# Mutating a minibinder against an Smr domain-containing protein

The target was an Smr domain-containing protein from Verrucomicrobiota, possibly a single domain of it: MDQSDAHCPSCGIPIEQGAYDYCPKCDFPLRGLRLKGLLEVDVVHSGEDWDRARRKIEQAVDDAIYEGHSGVKIIHGYGSTSGRSVIGPRTVSLMRSLAERTDGRFATDRNNPGAHLIWYNR

The starting design was a 93-residue helical minibinder: DAERVERFLRRMKRGLPKYPEMLAFQAKYVRFMLRDLAREGKMSPEKAREFARKLREVLKEAERIGPKDPRYERFLEKARRILEEIRREVRRM

Folding the sequences together gives this model.
């Protein structure tokens, strides 16, 4: 289920779906494009190993960039819930690297220490 | 891994009628993936040339089917410039 906070996929300003044929800030063509919000993916649920988690994270970024999502949210779990898990720290490290190299903005989730975000076009 | 790049390029080609306006961002991401694999020693010059050729095919098709609109052409040209950067980088491999 998509969120209602649609954004221009080029410059990131908030835009109501269907309000413009072209972005009023950067002229990005919007006609016919379904604007999308944050893509959420859970990578630690059900005991996933790091190779599988890494592939899910990369796929989520692939999907977000291909489809024009405003960002990704990766739910990776909090260390006190699993004493042996390396998923959280490795997820954070990978997301920082991905954000830097894809010109995205790495962010924490204020309400969930077991999740982190990459924002695009903001 | 190179399979990820190939899957992404196939997706770009299949999705052209739906999202041609996203091409510049998608091309930038292809460039990122190629650079990342090259950094890790996981990209041969032959495979890199193949991916550049596939991206060029996508951009040619986008030009053929896209609207005749100066604003669309600006974003398509951004994608072409990224392709030229990729081609230049591949020649240096």
């Amino acid at each position: 289920m998509d969120q209602s906070d649609a954004h221009c996929p080029s410059c990131g300003i908030p835009i109501e779906q269907g309000a413009y044929d072209y972005c009023p800030k950067c002229d990005f063509p919007l006609r016919g494009l379904r604007l999308k919000g944050l893509l959420e993916v859970d990578v630690v649920h059900s005991g996933e190993d790091w190779d599988r988690a890494r592939r899910k994270i990369e796929q989520a970024v692939d999907d977000a960039i291909y489809e024009g999502h405003s960002g990704v949210k990766i739910i990776h779990g909090y260390g006190s819930t699993s004493g042996r898990s390396v998923i959280g720290p490795r997820t954070v490290s990978l997301m920082r690297s991905l954000a830097e190299r894809t010109d995205g903005r790495f962010a924490t989730d204020r309400n969930n220490p077991g999740a982190h975000l990459i924002w695009y076009n903001r | 891994d190179a399979e990820r790049v190939e899957r992404f390029l196939r997706r770009m080609k299949r999705g052209l009628p739906k999202y041609p306006e996203m091409l510049a961002f998608q091309a930038k991401y292809v460039r990122f993936m190629l650079r990342d694999l090259a950094r890790e020693g996981k990209m041969s010059p032959e495979k890199a040339r193949e991916f550049a050729r596939k991206l060029r095919e996508v951009l040619k098709e986008a030009e053929r089917i896209g609207p005749k609109d100066p604003r669309y052409e600006r974003f398509l040209e951004k994608a072409r410039r990224i392709l030229e950067e990729i081609r230049r980088e591949v020649r240096r491999m």

The site combined helices and loops. One target helix presented Ile65 and Tyr66 among the acidic Glu58, Asp62, Asp63 and Glu67, while another supplied Arg101 and Thr102. Target loops added the nonpolar Pro9, Phe28 and Pro29, along with Asp27 and Asp103. The binder laid helix 2 across this surface, with helix 1 beside the acidic helix and helix 4 near target Asp27.

All structures and binding outcomes here were computed by a model, and none was measured. Each design was made by mutating the best binder so far, called the parent, and was compared with it.

## 1. Glycine 15 to tryptophan

Changing glycine 15 to tryptophan was predicted to be very harmful. In helix 1, Gly15 had only grazed target Tyr66, and the mutant could not be placed reliably on the target. There may have been no room for an indole ring where the helix approached that tyrosine.

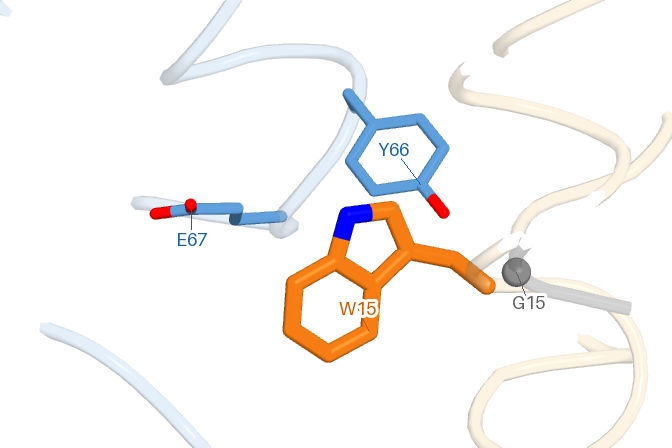
Glycine 15 to tryptophan, overlaid on the parent's pose near target Tyr66 and Glu67, with the old residue gray, the new one orange and target residues blue. These views use one predicted model apiece and draw its polar contacts as dashes; the description keeps to bonds found in a majority of the models.

## 2. Positions 21, 29 and 75

Mutating glutamate 21 to aspartate, tyrosine 29 to isoleucine and phenylalanine 75 to lysine put the design far behind in the prediction. Binder Glu21 and Phe75 had both rested on target Phe28 and Pro29, while binder Tyr29 hydrogen-bonded to target Asp62. No dependable complex emerged. Losing aromatic packing or the hydrogen bond could have been responsible, but the mutations were not separated.

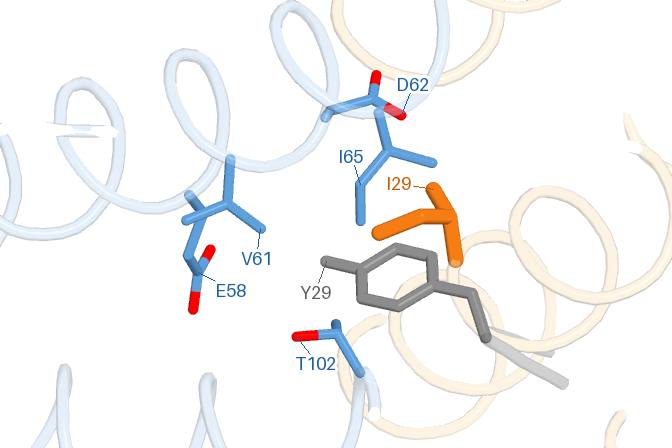
Tyrosine 29 to isoleucine, beside target Val61, Asp62, Ile65 and Thr102.

## 3. Arginine 71 to methionine

With arginine 71 changed to methionine, the design was much less likely to bind, by the model. From helix 4, Arg71 had lain against target Tyr22 and formed a salt bridge with target Asp27. Methionine offered a long chain without a charge, and the binder's placement became uncertain, suggesting that the charge pair helped to locate this helix.

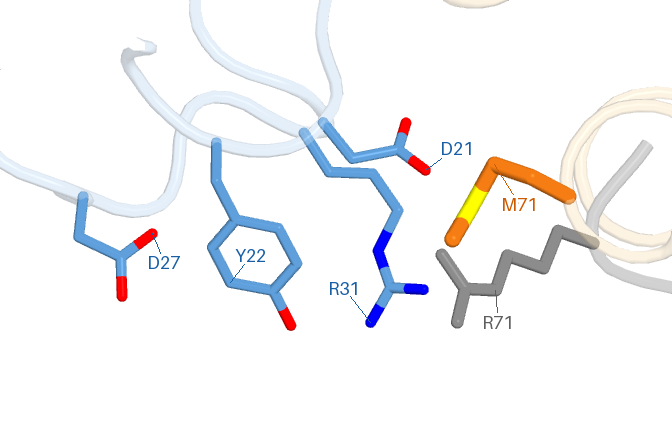
Arginine 71 to methionine, near target Tyr22, Asp27 and Arg31.

## 4. Positions 11 and 74

The pair arginine 11 to leucine and arginine 74 to leucine was predicted to impair binding severely. Binder Arg11 had formed salt bridges with target Asp63 and Glu67, and binder Arg74 with target Asp27. Leucine could replace none of these, which may explain why the model found no convincing arrangement. Each mutation's share remained unknown.

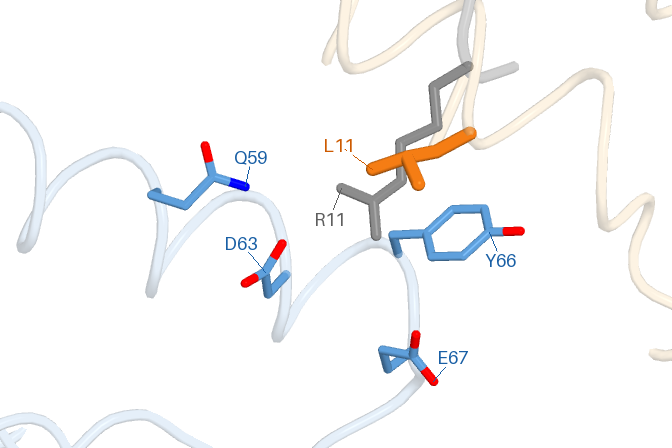
Arginine 11 to leucine, facing target Asp63, Tyr66 and Glu67.

## 5. Methionine 22 to leucine

Changing methionine 22 to leucine was predicted to improve binding, and this design became the parent. In helix 2, Met22 had nestled among target Pro9, Phe28, Leu33 and Gly68. Leucine kept those neighbours and also reached target Glu67. Elsewhere, binder Phe25 picked up target Arg122, and binder Arg11 lost its salt bridge to target Glu67. A branched, less flexible side chain perhaps fitted this largely nonpolar patch at a smaller cost in mobility.

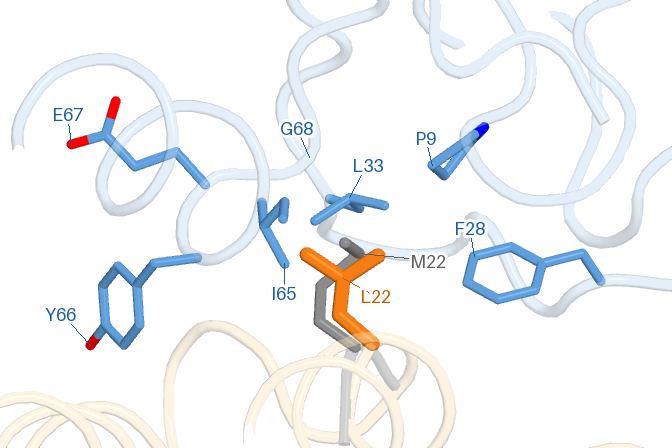
Methionine 22 to leucine, among target Pro9, Phe28, Leu33, Glu67 and Gly68.

## 6. Lysine 60 to arginine

The mutation of lysine 60 to arginine was predicted to be harmless, scoring about level with the parent, and was not kept. Neither side chain made lasting contact with the target from helix 3, and the positive charge was conserved.

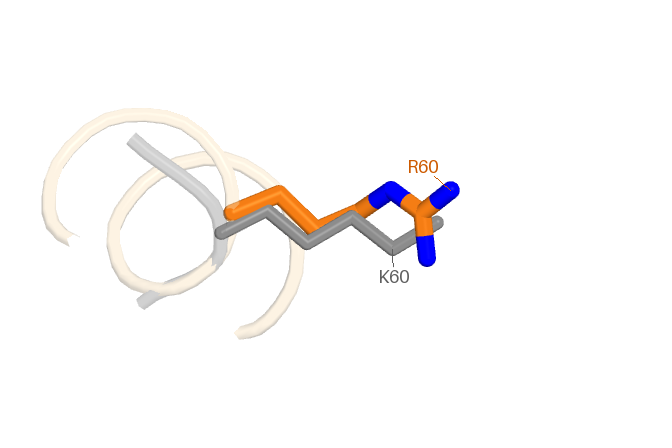
Lysine 60 to arginine, with no target residue near enough to draw.

## 7. Positions 12, 36 and 39

A design combining methionine 12 to valine, aspartate 36 to tryptophan and arginine 39 to aspartate scored far below the parent. Binder Met12 had only brushed target Tyr66. Binder Asp36 had paired with target Arg101, while binder Arg39 held a like charge near it. Any relief from reversing that charge was apparently outweighed, perhaps by the lost salt bridge or by valine's poor fit to a helix. The model gave no trustworthy complex to settle this.

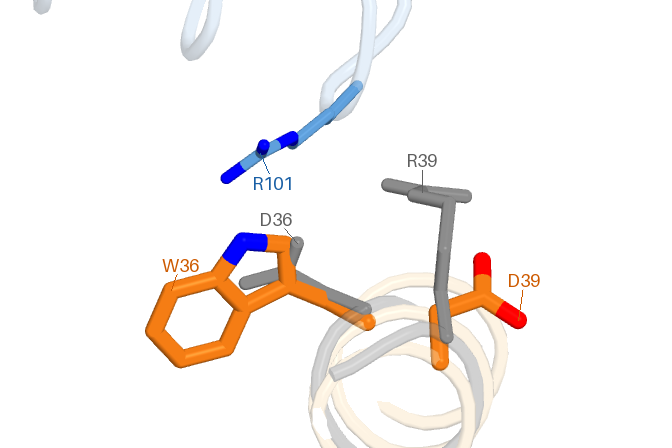
Aspartate 36 to tryptophan and arginine 39 to aspartate, overlaid on the parent's pose at target Arg101.

## 8. Positions 29 and 60

With tyrosine 29 to histidine and lysine 60 to arginine, the design came out far ahead in the prediction, and both mutations were carried forward. Binder His29 kept the hydrogen bond to target Asp62 and the packing against target Ile65, but no longer reached target Val61 or Thr102. Binder Asp69 gained a salt bridge with target Arg31.

Binder Arg60 stayed away from the interface and had been neutral alone, so histidine was the likely cause. Its smaller ring may have made the same hydrogen bond with less crowding.

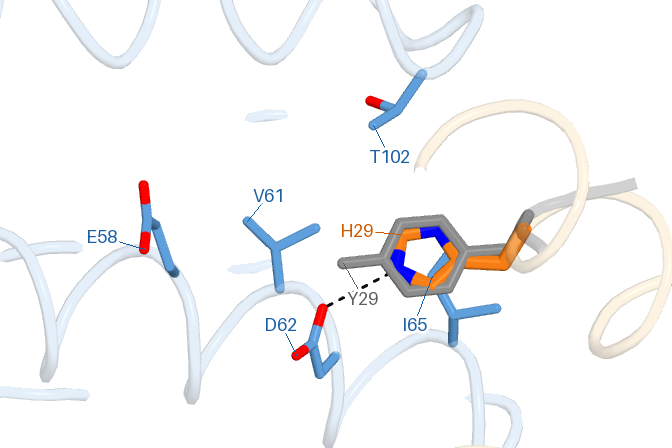
Tyrosine 29 to histidine, beside target Val61, Asp62, Ile65 and Thr102.

## 9. Positions 71 and 74

Mutating arginine 71 to tryptophan and arginine 74 to tyrosine was predicted to be harmful. Binder Trp71 leaned on target Pro29 and Arg31, giving up target Tyr22 and the salt bridge to target Asp27. Binder position 74 made only glancing contact before and after, and binder Tyr19, Glu21 and Leu22 each lost some packing. Aromatic surface seemed an incomplete substitute for positive charge here.

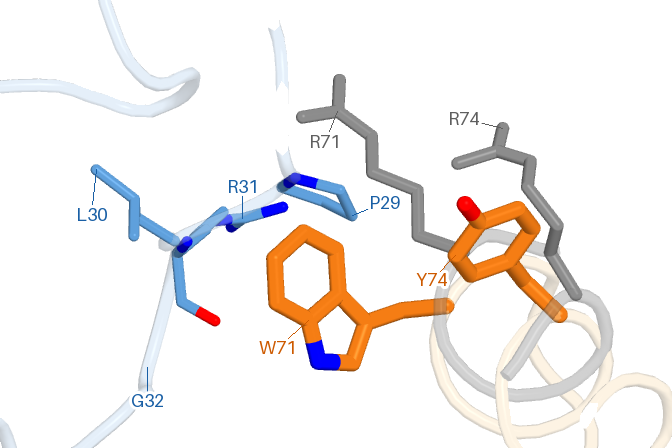
Arginine 71 to tryptophan and arginine 74 to tyrosine near target Pro29 and Arg31, with the parent overlaid on the new pose.

## 10. Positions 65, 72 and 78

Together, isoleucine 65 to valine, tyrosine 72 to phenylalanine and lysine 78 to arginine were predicted to be helpful, and all three passed into the parent. Binder Val65 and Phe72 had no persistent target contact, whereas Arg78 reached target Cys11 and Cys26, which the lysine had not. Binder Phe25 also gained packing against target Ile65 and Tyr120, although binder Arg11 lost its backbone hydrogen bond with target Tyr66. Arginine's longer reach was a plausible contributor, but the other mutations might have adjusted the helical bundle.

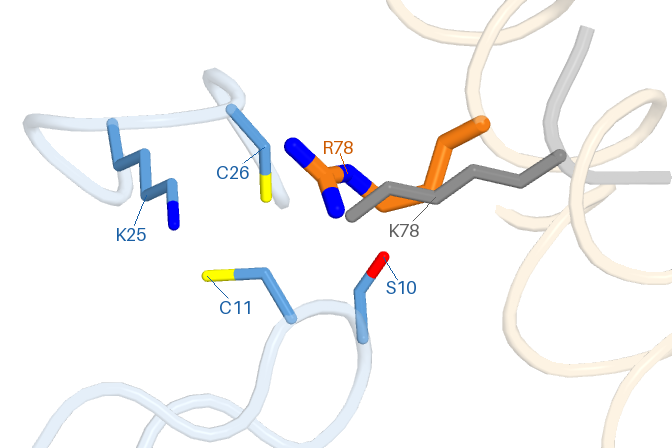
Lysine 78 to arginine, near target Ser10, Cys11, Lys25 and Cys26.

## 11. Positions 32 and 78

Changing phenylalanine 32 to lysine and arginine 78 back to lysine made the design far less likely to bind, by the model. Binder Phe32 had covered target Arg101, Thr102 and Asp103, and binder Arg78 had met target Cys11 and Cys26. The mutant had no well-defined placement. Trading a flat ring for a positive charge beside target Arg101 may have hurt, as may the reversion.

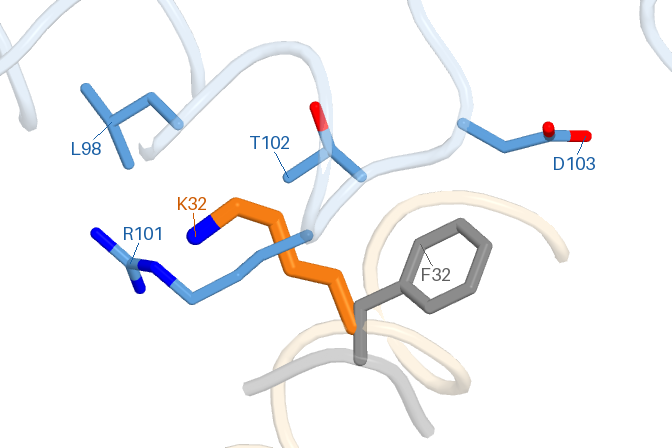
Phenylalanine 32 to lysine, overlaid on the parent's pose by target Leu98, Arg101, Thr102 and Asp103.

## 12. Positions 19, 33 and 75

The combination of tyrosine 19 to arginine, methionine 33 to lysine and phenylalanine 75 to leucine came out far behind in the prediction. From a binder loop, Tyr19 had rested against target Tyr66 and Glu67. Binder Met33 had skimmed target Asp62, and binder Phe75 had lain on target Asp27. Both new positive charges were near target acids in the parent's geometry, yet no reliable complex formed, possibly because of the lost rings.

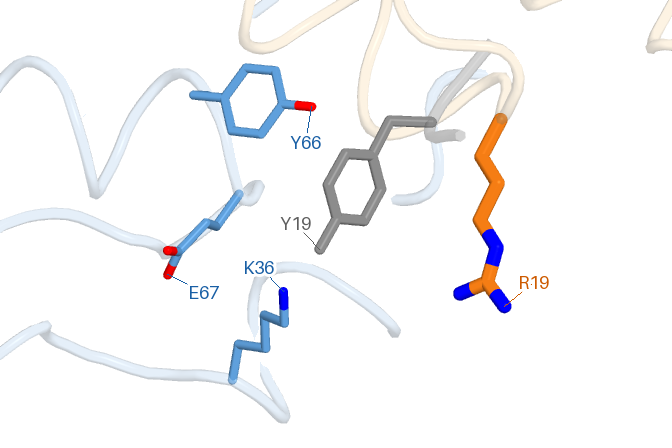
Tyrosine 19 to arginine, overlaid on the parent's pose near target Lys36, Tyr66 and Glu67.

## 13. Tyrosine 19 to isoleucine

On its own, tyrosine 19 to isoleucine was predicted to impair binding greatly. Without the ring that had met target Tyr66 and Glu67, the model could not position the binder with confidence. Hydrophobicity alone thus seemed insufficient, and tyrosine's flat shape, reach or hydroxyl probably mattered.

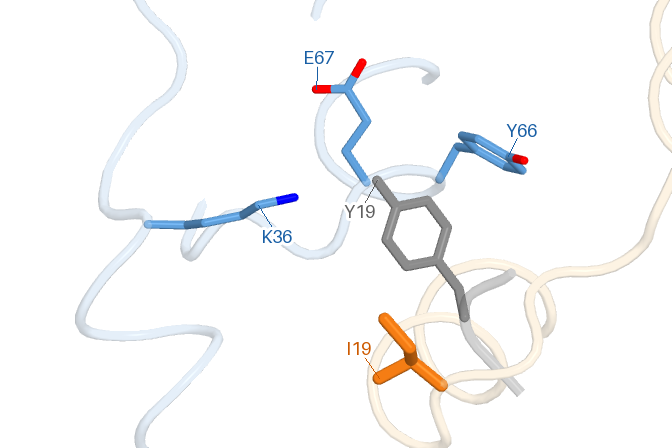
Tyrosine 19 to isoleucine, overlaid on the parent's pose near target Lys36, Tyr66 and Glu67.

## 14. Histidine 29 to tyrosine

The reversion of histidine 29 to tyrosine scored far below the parent. Tyrosine kept the hydrogen bond to target Asp62 and regained target Val61 and Thr102, and some earlier contacts returned elsewhere. However, binder Lys28 lost its hydrogen bond to the backbone of target Pro9, and binder Arg78 left target Cys26. This single mutation isolated histidine's predicted advantage. The larger ring touched more of the target but may have shifted the rest of the binder unfavourably.

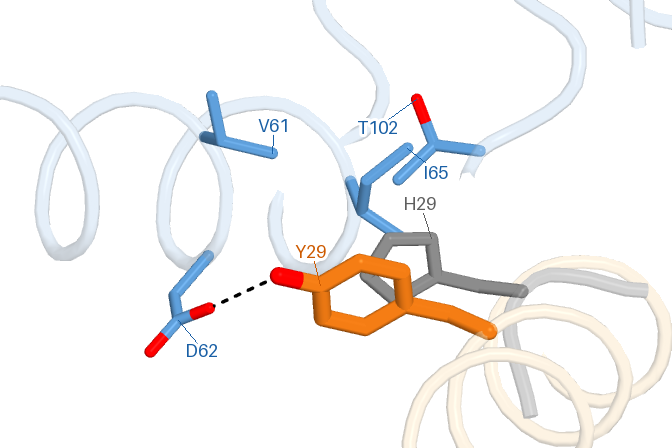
Histidine 29 to tyrosine, beside target Val61, Asp62, Ile65 and Thr102.

## 15. Positions 4, 21 and 25

Mutating arginine 4 to glycine, glutamate 21 to lysine and phenylalanine 25 to asparagine was predicted to be very harmful. Binder Arg4 had formed a salt bridge with target Asp62, binder Glu21 had touched target Pro29, and binder Phe25 had sat among target Pro9, Phe28, Ile65 and Tyr120. The binding geometry became uncertain. A lost charge pair, a reversed charge and a polar amide in a nonpolar patch were all possible causes.

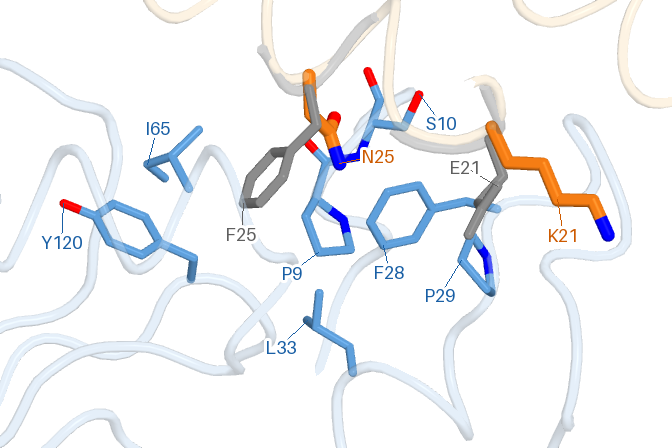
Phenylalanine 25 to asparagine and glutamate 21 to lysine, overlaid on the parent's pose among target Pro9, Phe28, Pro29, Ile65 and Tyr120.

## 16. Positions 21, 32 and 75

With glutamate 21 to phenylalanine, phenylalanine 32 to valine and phenylalanine 75 to isoleucine, the design was much less likely to bind, by the model. No credible complex showed whether the new ring could use target Pro29, which the glutamate had touched. The smaller, beta-branched replacements may have weakened their helices or covered less of the target around Arg101 and Asp27.

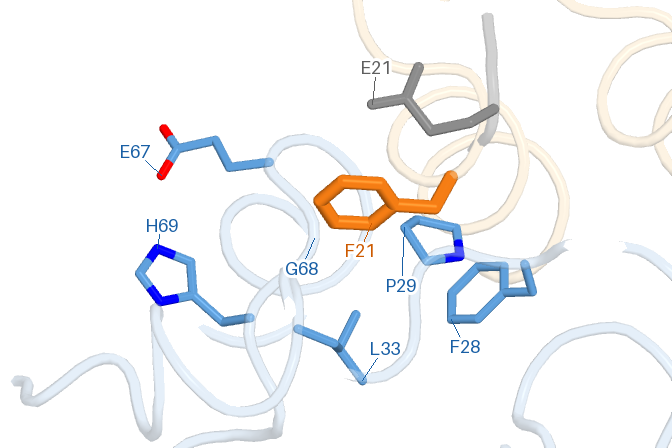
Glutamate 21 to phenylalanine, overlaid on the parent's pose near target Phe28, Pro29 and Leu33.

## 17. Positions 12, 28 and 29

Changing methionine 12 to tyrosine, lysine 28 to aspartate and histidine 29 to tryptophan left the design far behind in the prediction. Binder Met12 had been marginal to the interface, but Lys28 had bonded to target Asp103 and the backbone of target Pro9, and binder His29 to target Asp62. Aspartate could have repelled target Asp103, and tryptophan could have crowded the histidine's site. Without a reliable pose, both remained conjecture.

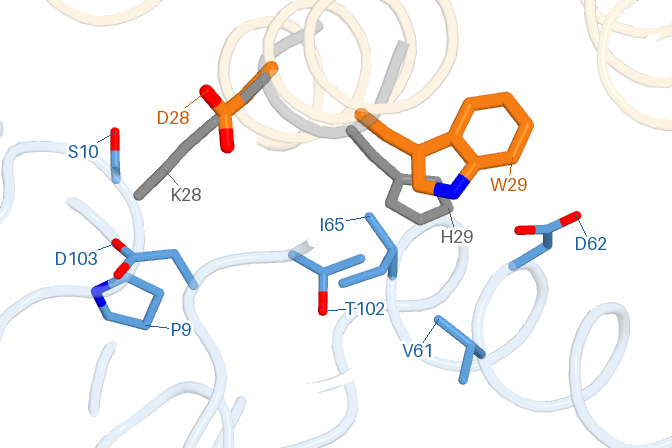
Histidine 29 to tryptophan and lysine 28 to aspartate, overlaid on the parent's pose by target Pro9, Asp62, Ile65 and Asp103.

## 18. Positions 25 and 36

The pair phenylalanine 25 to serine and aspartate 36 to glutamate scored far below the parent. Binder Glu36 preserved the packing and salt bridge with target Arg101. Binder Ser25, however, only grazed target Ile65 and lost target Pro9, Phe28 and Tyr120. Other contacts were both gained and lost, but the vacated nonpolar patch was the likeliest explanation, though serine was not tested alone.

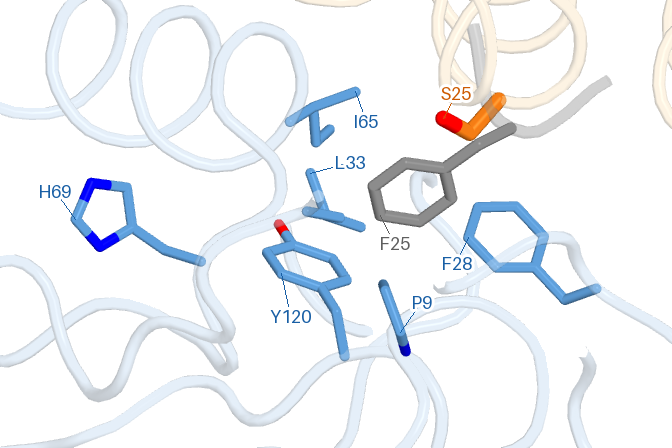
Phenylalanine 25 to serine, among target Pro9, Phe28, Ile65 and Tyr120.

## The final design

Design 10 was the best overall: DAERVERFLRRMKRGLPKYPELLAFQAKHVRFMLRDLAREGKMSPEKAREFARKLREVLREAERVGPKDPRFERFLERARRILEEIRREVRRM

It carried methionine 22 to leucine, tyrosine 29 to histidine, lysine 60 to arginine, isoleucine 65 to valine, tyrosine 72 to phenylalanine and lysine 78 to arginine. It came out far ahead of the start in the prediction, with a confidently modelled interface.

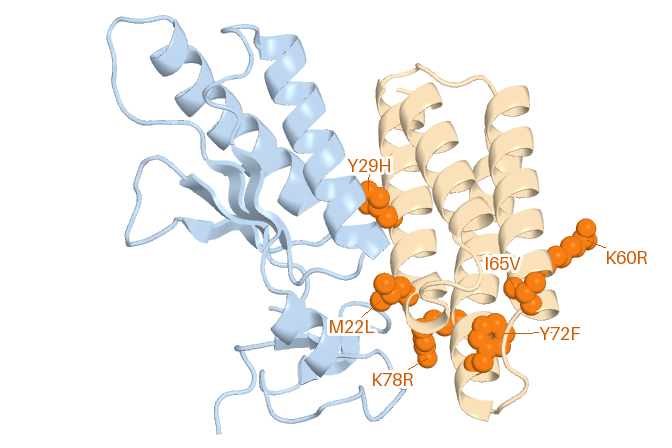
The final complex, with the target pale blue, the binder pale orange and side chains that differ from the start as orange spheres.

## What this target wanted from a binder

The predictions favored an interface centred on binder helix 2. Single mutations supported Leu22 against target Phe28, a compact His29 hydrogen-bonded to target Asp62, and the preceding loop's Tyr19 against target Tyr66. Combined mutations suggested, less directly, keeping binder Phe25 in the nonpolar patch, Phe32 over target Arg101 and Phe75 beside target Asp27.

Around this core, the predictions favored complementary charges, most clearly binder Arg71 opposite target Asp27. The best design also paired its Arg4, Arg11, Lys28 and Arg74 with target acids and its Asp36 with target Arg101, and extended its Arg78 to target Cys11 and Cys26. The changes to avoid in the binder, by the model, were a bulky residue at position 15, a larger ring at position 29, loss of the other interface aromatics, and uncharged replacements for the salt-bridging arginines.